# Reading a Binder Interface: Mutations Against a Bacterial Methyltransferase

Target, methyltransferase type 12 from bacteria: MPTHPPGRQHPFGLNGRFTFFKGFLRRPAVVGSIIPSSRFLERRIVAAAEIAQARTVVELGPGTGGTTQAILNALPPTSRLLTLEIDPGFVSYLRSFPDPRLCVHLGSAERIGETLAEHGLARPDAVVSGIPFSNMPAECGRRILRAVWACLVPGGRFVAYQFVKRVAELDPATLGTPEVALEFLNVPPVRIFRWCKPMQAADAPDERHAVQRLYTAGSPPS

Starting binder, a 65-residue minibinder: QDLWINEDSEDGKILTRLVDKELRLFFEGARLYNEGKLEEAEKAWEEADEVKEQLLDHQEEILSR

The two are predicted to dock like this:
Amino acid sequence: MPTHPPGRQHPFGLNGRFTFFKGFLRRPAVVGSIIPSSRFLERRIVAAAEIAQARTVVELGPGTGGTTQAILNALPPTSRLLTLEIDPGFVSYLRSFPDPRLCVHLGSAERIGETLAEHGLARPDAVVSGIPFSNMPAECGRRILRAVWACLVPGGRFVAYQFVKRVAELDPATLGTPEVALEFLNVPPVRIFRWCKPMQAADAPDERHAVQRLYTAGSPPS
Amino acid sequence: QDLWINEDSEDGKILTRLVDKELRLFFEGARLYNEGKLEEAEKAWEEADEVKEQLLDHQEEILSR
């Protein structure tokens, strides 16, 4: 019997842990009981980044392309996805994807702005990152975060998924405090961080005729 | 129905503690497995499963409020 009420996804068994382990350590899968799923994580990432309403999306560190495919599945037909990946093997694999909205770039996440320009792409409404910020020097992580923040449009979302909190702690002065979600159906569990870049007064919808309040600032959405 | 948490709240502190415990146990099991200590790895992963059950139970409780 599952240890959870009916209607809840069964806890991942040994094979779910083995599938994740294999991806990290390249060991053979345990046959016959694999229930691998990153679909719960992918669904939440796509929703958090508001991919269905995005025109230009950047994905950092796409790896084997699971999240890349989830983004493409939700991305509007006229929108574009740029992936930045430093591993040439992953780049080669991702370039085999048959989706014309996908642009795959071999390069550093620090160069998002330059890369967008090189490919003639607009500034992104969403940036999604699976880069392991915990495994890099803090200053390198901060440069990536600053590059992300600089290229995002006002109102744009930066969504990162990580095991630990480090990404939220690297540059709070620039990005502010993110919303945090926990995806428990992943094995192991994953944190999802979301930052929304503030709208500036010049970028806000033109409602001057209806509203003239200097002191009616609302709280940021949670 | 996605849960966004305040990590400074009592619920956030509980969930964070349990997530970190499950992560430690999961990766300890992976290390033991890589060292060929299969029985010990399975024990670590069984403990991780117990922690995950606590996490899911707590999440259900929060969502039922």

The target offers a mixed surface. Its strand residues Val180, Ala181 and Leu182 form a nonpolar edge, Phe163, Phe184, Pro188 and Pro189 add a greasy patch, and Arg17, Arg43, Arg44 and Arg191 supply positive charge. The binder meets this surface with an N-terminal loop (Asp2 to Glu7) and two helices, the first carrying residues 15 to 33 and the second residues 49 to 59.

Every structure below is modelled and every gain, loss or tie is a computational estimate, not a measurement. All mutations are in the binder. Each trial is compared with the parent sequence, meaning the best design up to that point; at first, that is the starting binder.

## Trial 1: D49N

Asp49, at the start of the binder's second helix, makes only slight contact with the target's Phe12. Asparagine is similar in size but uncharged. Does losing the charge matter here?

Result: The mutation is predicted to be neutral, and the parent sequence stays as it is. Asn49 rests more firmly against the target's Phe12, but a contact this peripheral probably contributes little either way.

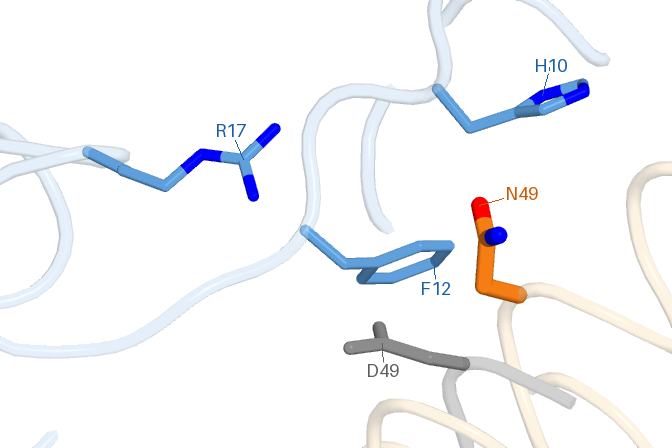
Close-up of D49N, with the old side chain in gray, the new one in orange and the target's His10, Phe12 and Arg17 in blue. Only one of the repeated predictions is pictured each time, with dashes for its possible hydrogen bonds; some don't hold up in repeat predictions, and the text doesn't count them.

## Trial 2: L23F

Leu23, on the binder's first helix, sits against the target's Phe163, Pro188 and Pro189. Phenylalanine is also nonpolar, but larger and aromatic. Can this greasy patch take the bigger side chain?

Result: Predicted binding is weaker, so Leu23 stays. The model does not settle on a dependable placement for this variant, so its contacts cannot explain the loss. The extra bulk may be hard to accommodate, but that is only an inference.

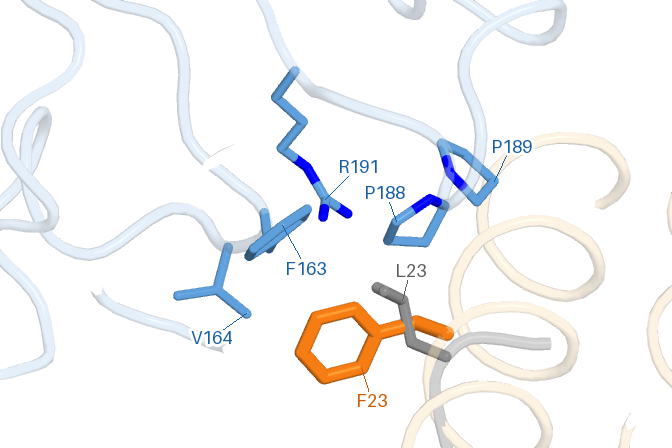
Close-up of L23F, with the target's Phe163, Val164, Pro188, Pro189 and Arg191 drawn.

## Trial 3: E22D

Glu22, on the first helix, lies against the target's Pro189. Aspartate keeps the negative charge on a shorter side chain. What does the shortening do?

Result: The mutation is predicted to improve binding, and Asp22 joins the parent sequence. Asp22 still touches the target's Pro189, while the binder's Leu15 loses its contact with the target's Phe184. Nothing in these contacts accounts for the gain; the shorter acid may simply fit better beside the proline.

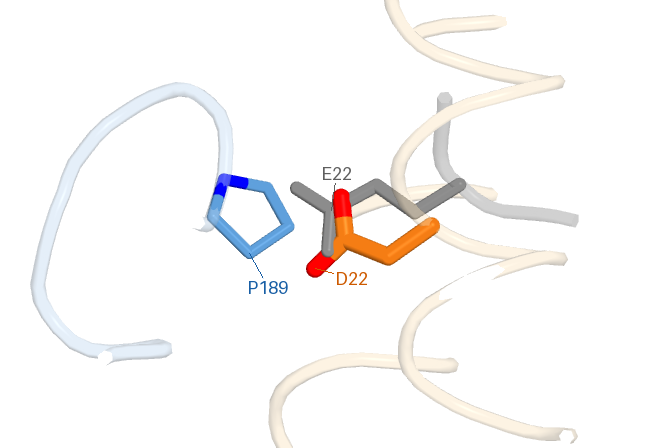
Close-up of E22D beside the target's Pro189.

## Trial 4: V19F

Val19, in the middle of the first helix, touches the target's Leu182, Phe184 and Pro189. Phenylalanine is a much larger nonpolar side chain. Is there room for it, and something for it to cover?

Result: Predicted binding is stronger, and Phe19 is carried forward. It keeps the target's Leu182 and Pro189, gives up Phe184, and reaches Val190 and Arg191. Elsewhere, the binder's Tyr33 gains the target's Arg26 and Lys52 gains Phe184, while Leu23 loses Pro188. The likely reason is that a large aromatic ring covers more of this largely nonpolar surface.

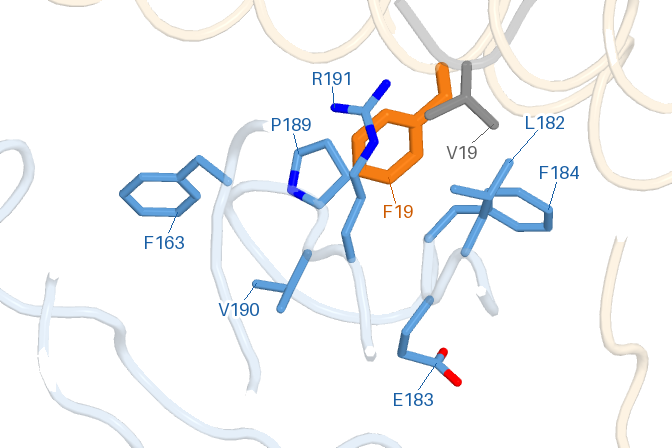
Close-up of V19F, with target residues including Leu182, Phe184, Pro189, Val190 and Arg191 drawn.

## Trial 5: Q59E

Gln59, on the second helix, lies against the target's Phe184. Glutamate has nearly the same size but adds a negative charge. Does that charge help or hurt?

Result: The mutation is computed to be favorable, and Glu59 enters the parent sequence. It keeps the contact with the target's Phe184 and forms no salt bridge. The binder's Lys52 now hydrogen-bonds to the backbone of the target's Asn186 but no longer lies against Phe184. Added negative charge may suit an arginine-rich surface even without a direct pairing.

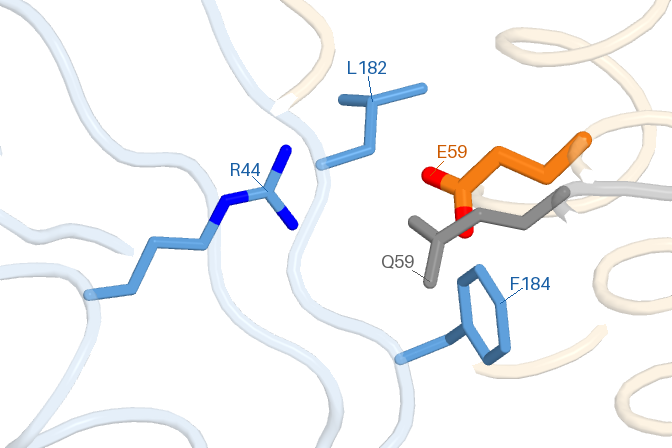
Close-up of Q59E, with the target's Arg44, Leu182 and Phe184 drawn.

## Trial 6: K52M

Lys52, on the second helix, uses its side chain to hydrogen-bond to the backbone of the target's Phe184 and Asn186. Methionine is nonpolar and cannot make those bonds. How much do they matter?

Result: The mutation is predicted to leave binding essentially unchanged, and Lys52 stays. Met52 lies against the target's Arg17 and Leu185 instead. The target's Arg17 also gains a salt bridge with the binder's Asp22 and a hydrogen bond from the backbone of Ala48. These new contacts may offset the lost ones.

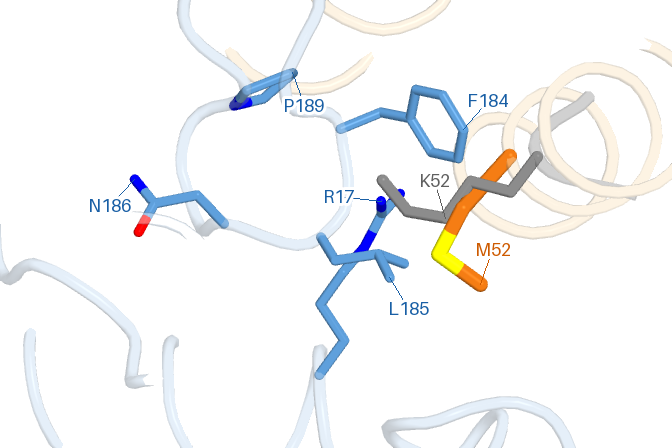
Close-up of K52M, with the target's Arg17, Phe184, Leu185, Asn186 and Pro189 drawn.

## Trial 7: D20Q

Asp20, on the first helix, forms a salt bridge with the target's Arg191. Glutamine is polar but uncharged. Can polarity alone do the job?

Result: The mutation is predicted to impair binding, and Asp20 stays. Gln20 makes only a faint contact with the target's Arg191. The binder's Glu7 picks up a salt bridge with that arginine, but Ile5 loses Val180 and Asp57 loses its salt bridge with Arg8. The missing charge at position 20 is the likely cause, and Glu7 does not appear to make up for it.

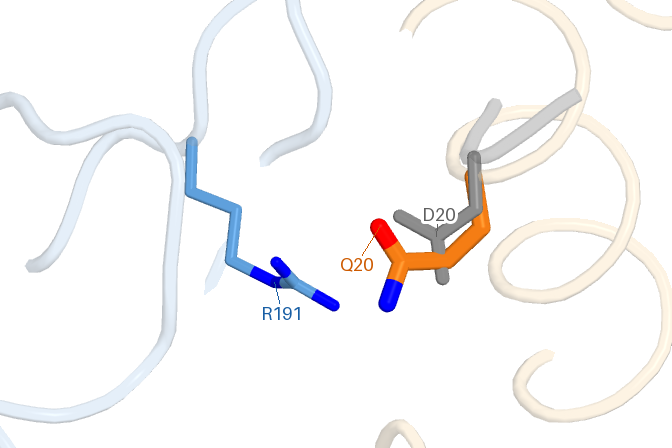
Close-up of D20Q beside the target's Arg191.

## Trial 8: D2P

Asp2, in the N-terminal loop, forms a salt bridge with the target's Arg43 in the current parent sequence. Proline is uncharged and rigid. What happens to this end of the interface?

Result: Predicted binding is weaker, and Asp2 is retained. Pro2 has only a marginal contact with the target's Arg44. The backbone hydrogen bond from the binder's Leu3 to Arg44 disappears, as do Lys52's bond to Asn186 and Leu56's contact with Arg8. Loss of a negative charge facing arginines is the plainest explanation.

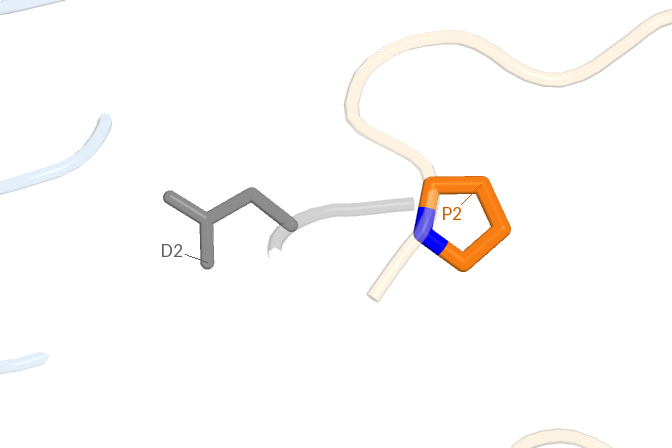
Close-up of D2P, with the old binder laid onto the new pose; no target residue is close enough to be drawn.

## Trial 9: D49E

In the current model Asp49 touches the target's His10 and forms a salt bridge with Arg17. Glutamate has the same charge on a longer side chain. Does the added length change anything?

Result: The mutation is predicted to make no real difference, so Asp49 remains. Glu49 contacts and hydrogen-bonds to the target's His10, but the salt bridge with Arg17 is gone. The binder's Phe27 also loses Pro188, and Leu56 loses Arg8. The exchange of polar contacts may roughly balance.

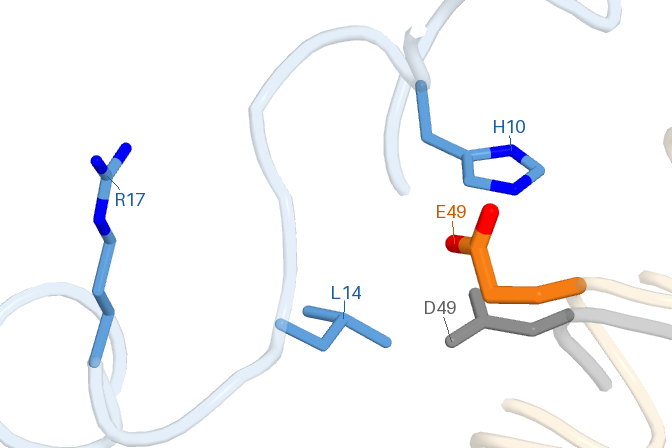
Close-up of D49E, with the target's His10, Leu14 and Arg17 drawn.

## Trial 10: L55I

Leu55, on the second helix, sits against the target's Phe184. Isoleucine has the same number of atoms but branches closer to the backbone. Does shape matter when size does not change?

Result: The mutation is computed to be unfavorable, and Leu55 stays for now. Ile55 still touches the target's Phe184, and the binder's Lys52 gains contact with it too. Leu56 and Asp57 both lose their contacts with Arg8. A poorer fit of the branched side chain is possible, though the contacts do not prove it.

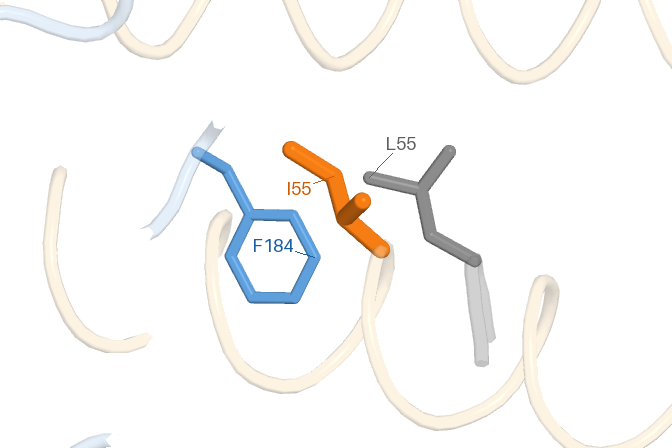
Close-up of L55I beside the target's Phe184.

## Trial 11: L3Q

Leu3, in the N-terminal loop, hydrogen-bonds through its backbone to the target's Arg44. Glutamine changes the side chain from nonpolar to polar. Since the bond comes from the backbone, is the side chain free to vary?

Result: Predicted binding is weaker, and Leu3 is kept. The backbone bond is lost, leaving Gln3 with weak contacts to the target's Arg44, Val180 and Ala181. The binder's Asp2 also loses its salt bridge with Arg43, although Phe19 gains Phe184. A nonpolar side chain probably suits this position better.

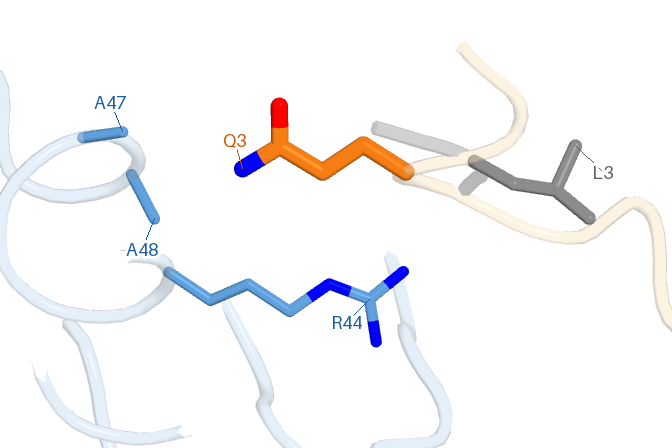
Close-up of L3Q, with the target's Arg44, Ala47 and Ala48 drawn.

## Trial 12: I5Y

Ile5, also in the loop, shares a backbone-to-backbone hydrogen bond with the target's Val180, and its side chain touches Val180 and Leu182. Tyrosine is larger, aromatic and carries a hydroxyl group. Does the strand edge accept it?

Result: The mutation is predicted to be strongly deleterious, and Ile5 stays. Tyr5 keeps every one of those direct contacts, so they do not explain the size of the drop. Leu3's bond to the target's Arg44 and Lys52's bond to Asn186 are lost, while Glu7 gains a salt bridge with Arg191. Tyrosine's extra bulk may be a poor match for this site.

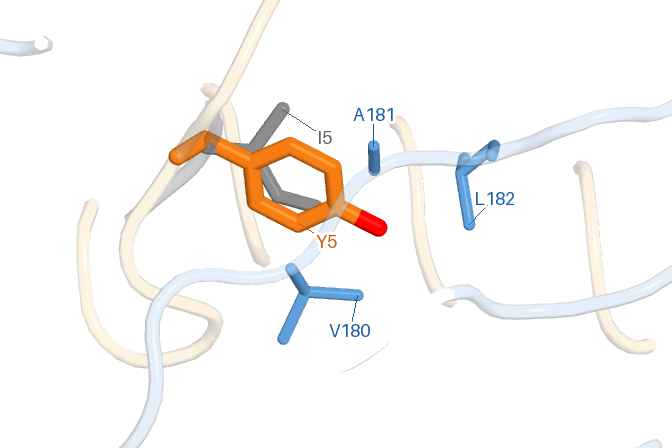
Close-up of I5Y, with the target's Val180, Ala181 and Leu182 drawn.

## Trial 13: A30V + E53Q + L55A

Three mutations arrive together. Ala30, on the first helix, has no steady contact with the target. On the second helix, Glu53 forms a salt bridge with the target's Arg8, and Leu55 sits against Phe184. The changes add a little bulk, remove a charge and trim a side chain. What is their combined effect?

Result: The combination is predicted to be beneficial, and all three mutations are carried forward. Val30 grazes the target's Leu25, Gln53 grazes Gln9, and Ala55 still touches Phe184. The binder's Phe19 and Lys52 also gain Phe184, and Leu23 regains Pro188, while Leu56 and Asp57 lose Arg8. Fuller contact around the target's Phe184 may help, but the trial cannot say which mutation deserves the credit.

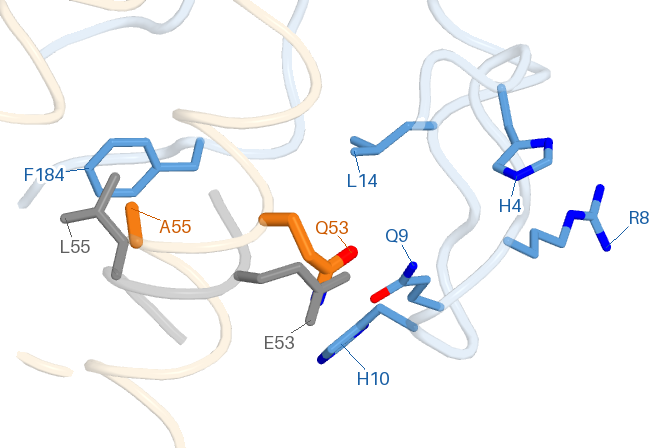
Close-up of E53Q and L55A, with target residues including Arg8, Gln9, His10 and Phe184 drawn.

## Trial 14: W4Y + F19Q + L23N

Trp4, in the loop, covers the target's Ala48, Glu179, Val180, Ala181 and Arg194. Phe19 touches Leu182, Phe184, Pro189, Val190 and Arg191, and Leu23 touches Phe163, Pro188 and Pro189. The trial gives position 4 a smaller aromatic and positions 19 and 23 polar side chains. Can new hydrogen bonds replace nonpolar contact?

Result: Predicted binding is far weaker, and none of the three is kept. The binder's modelled placement shifts. Tyr4 loses the target's Ala48 and Arg194. Gln19 and Asn23 hydrogen-bond to the backbone of Val190 and Pro189 respectively, but Asn23 loses Phe163 and Pro188. Swapping nonpolar side chains for polar ones on a greasy patch is a likely cost, though the three effects cannot be separated.

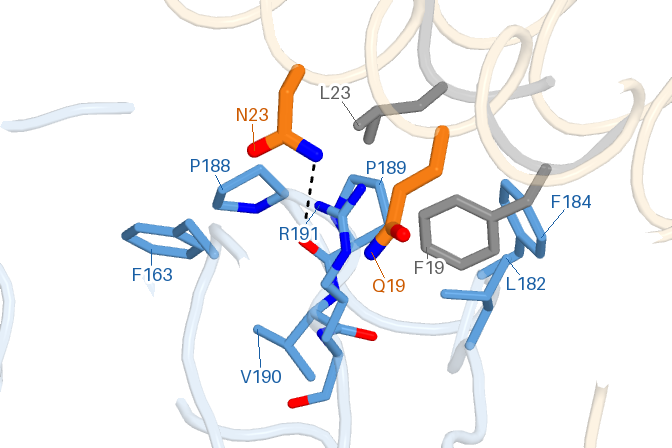
Close-up of F19Q and L23N, with target residues including Phe163, Leu182, Phe184, Pro188 and Pro189 drawn.

## Trial 15: F26W

Phe26, on the first helix, lies against the target's Val187 and Pro188. Tryptophan is a larger aromatic. Does more ring surface bring more binding?

Result: The mutation is predicted to be neutral, and Phe26 stays. Trp26 keeps both contacts and adds the target's Phe21 and Phe24, while the binder's placement shifts. The extra contacts bring no predicted gain, perhaps because the shift costs something elsewhere.

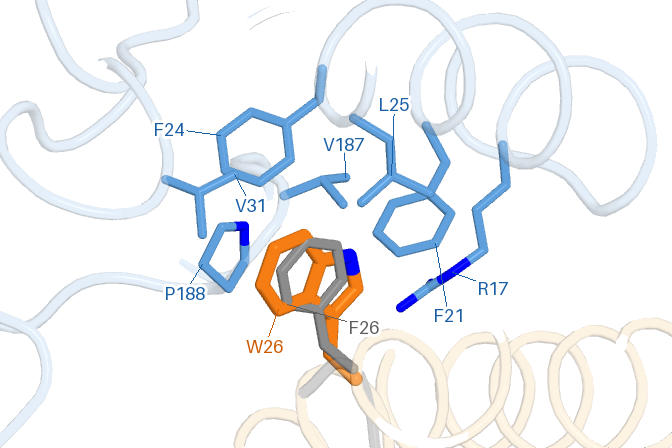
Close-up of F26W, with target residues including Phe21, Phe24, Val187 and Pro188 drawn.

## The final design

The best design is the parent sequence from Trial 13, which carries V19F, E22D, A30V, E53Q, L55A and Q59E. It is predicted to bind far more strongly than the starting binder.

Final binder: QDLWINEDSEDGKILTRLFDKDLRLFFEGVRLYNEGKLEEAEKAWEEADEVKQQALDHEEEILSR

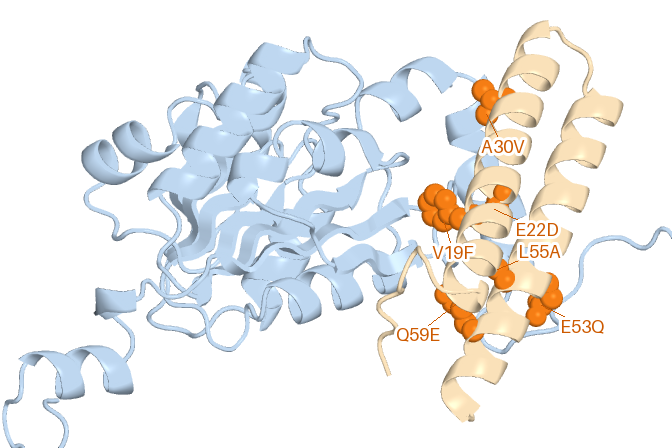
The whole final complex, with the target in pale blue, the binder in pale orange and the side chains that differ from the start as orange spheres.

## What this target wants from a binder

The predictions favor a nonpolar core flanked by negative charge. On the first helix, position 19 favors a large aromatic over valine, covering the target's Leu182, Pro189 and neighbors. Position 23 favors leucine: phenylalanine is predicted to be worse, and asparagine appears only in a failing combination. Position 26 accepts phenylalanine or tryptophan equally.

In the loop, position 5 favors isoleucine against the target's Val180 and Leu182, and tyrosine is best avoided. Position 3 favors leucine, even though its bond to the target's Arg44 comes from the backbone. Trp4 covers a broad area, but its replacement was tried only alongside other mutations.

Acids suit the arginines. Asp2 and Asp20 face the target's Arg43 and Arg191, and uncharged replacements at either position are predicted to weaken binding. Position 22 favors aspartate over glutamate, and position 59 favors glutamate over glutamine. Not every charge counts, however: position 49 tolerates aspartate, asparagine or glutamate, and contacts with the target's Arg8 vanish in better and worse designs alike.

On the second helix, position 52 accepts lysine or methionine. Position 55 disfavors isoleucine, while alanine there is supported only as part of a successful trio, as are valine at 30 and glutamine at 53. The broadest caution is that keeping a contact, or adding one, does not guarantee stronger predicted binding; the fit of the side chain appears to matter as well.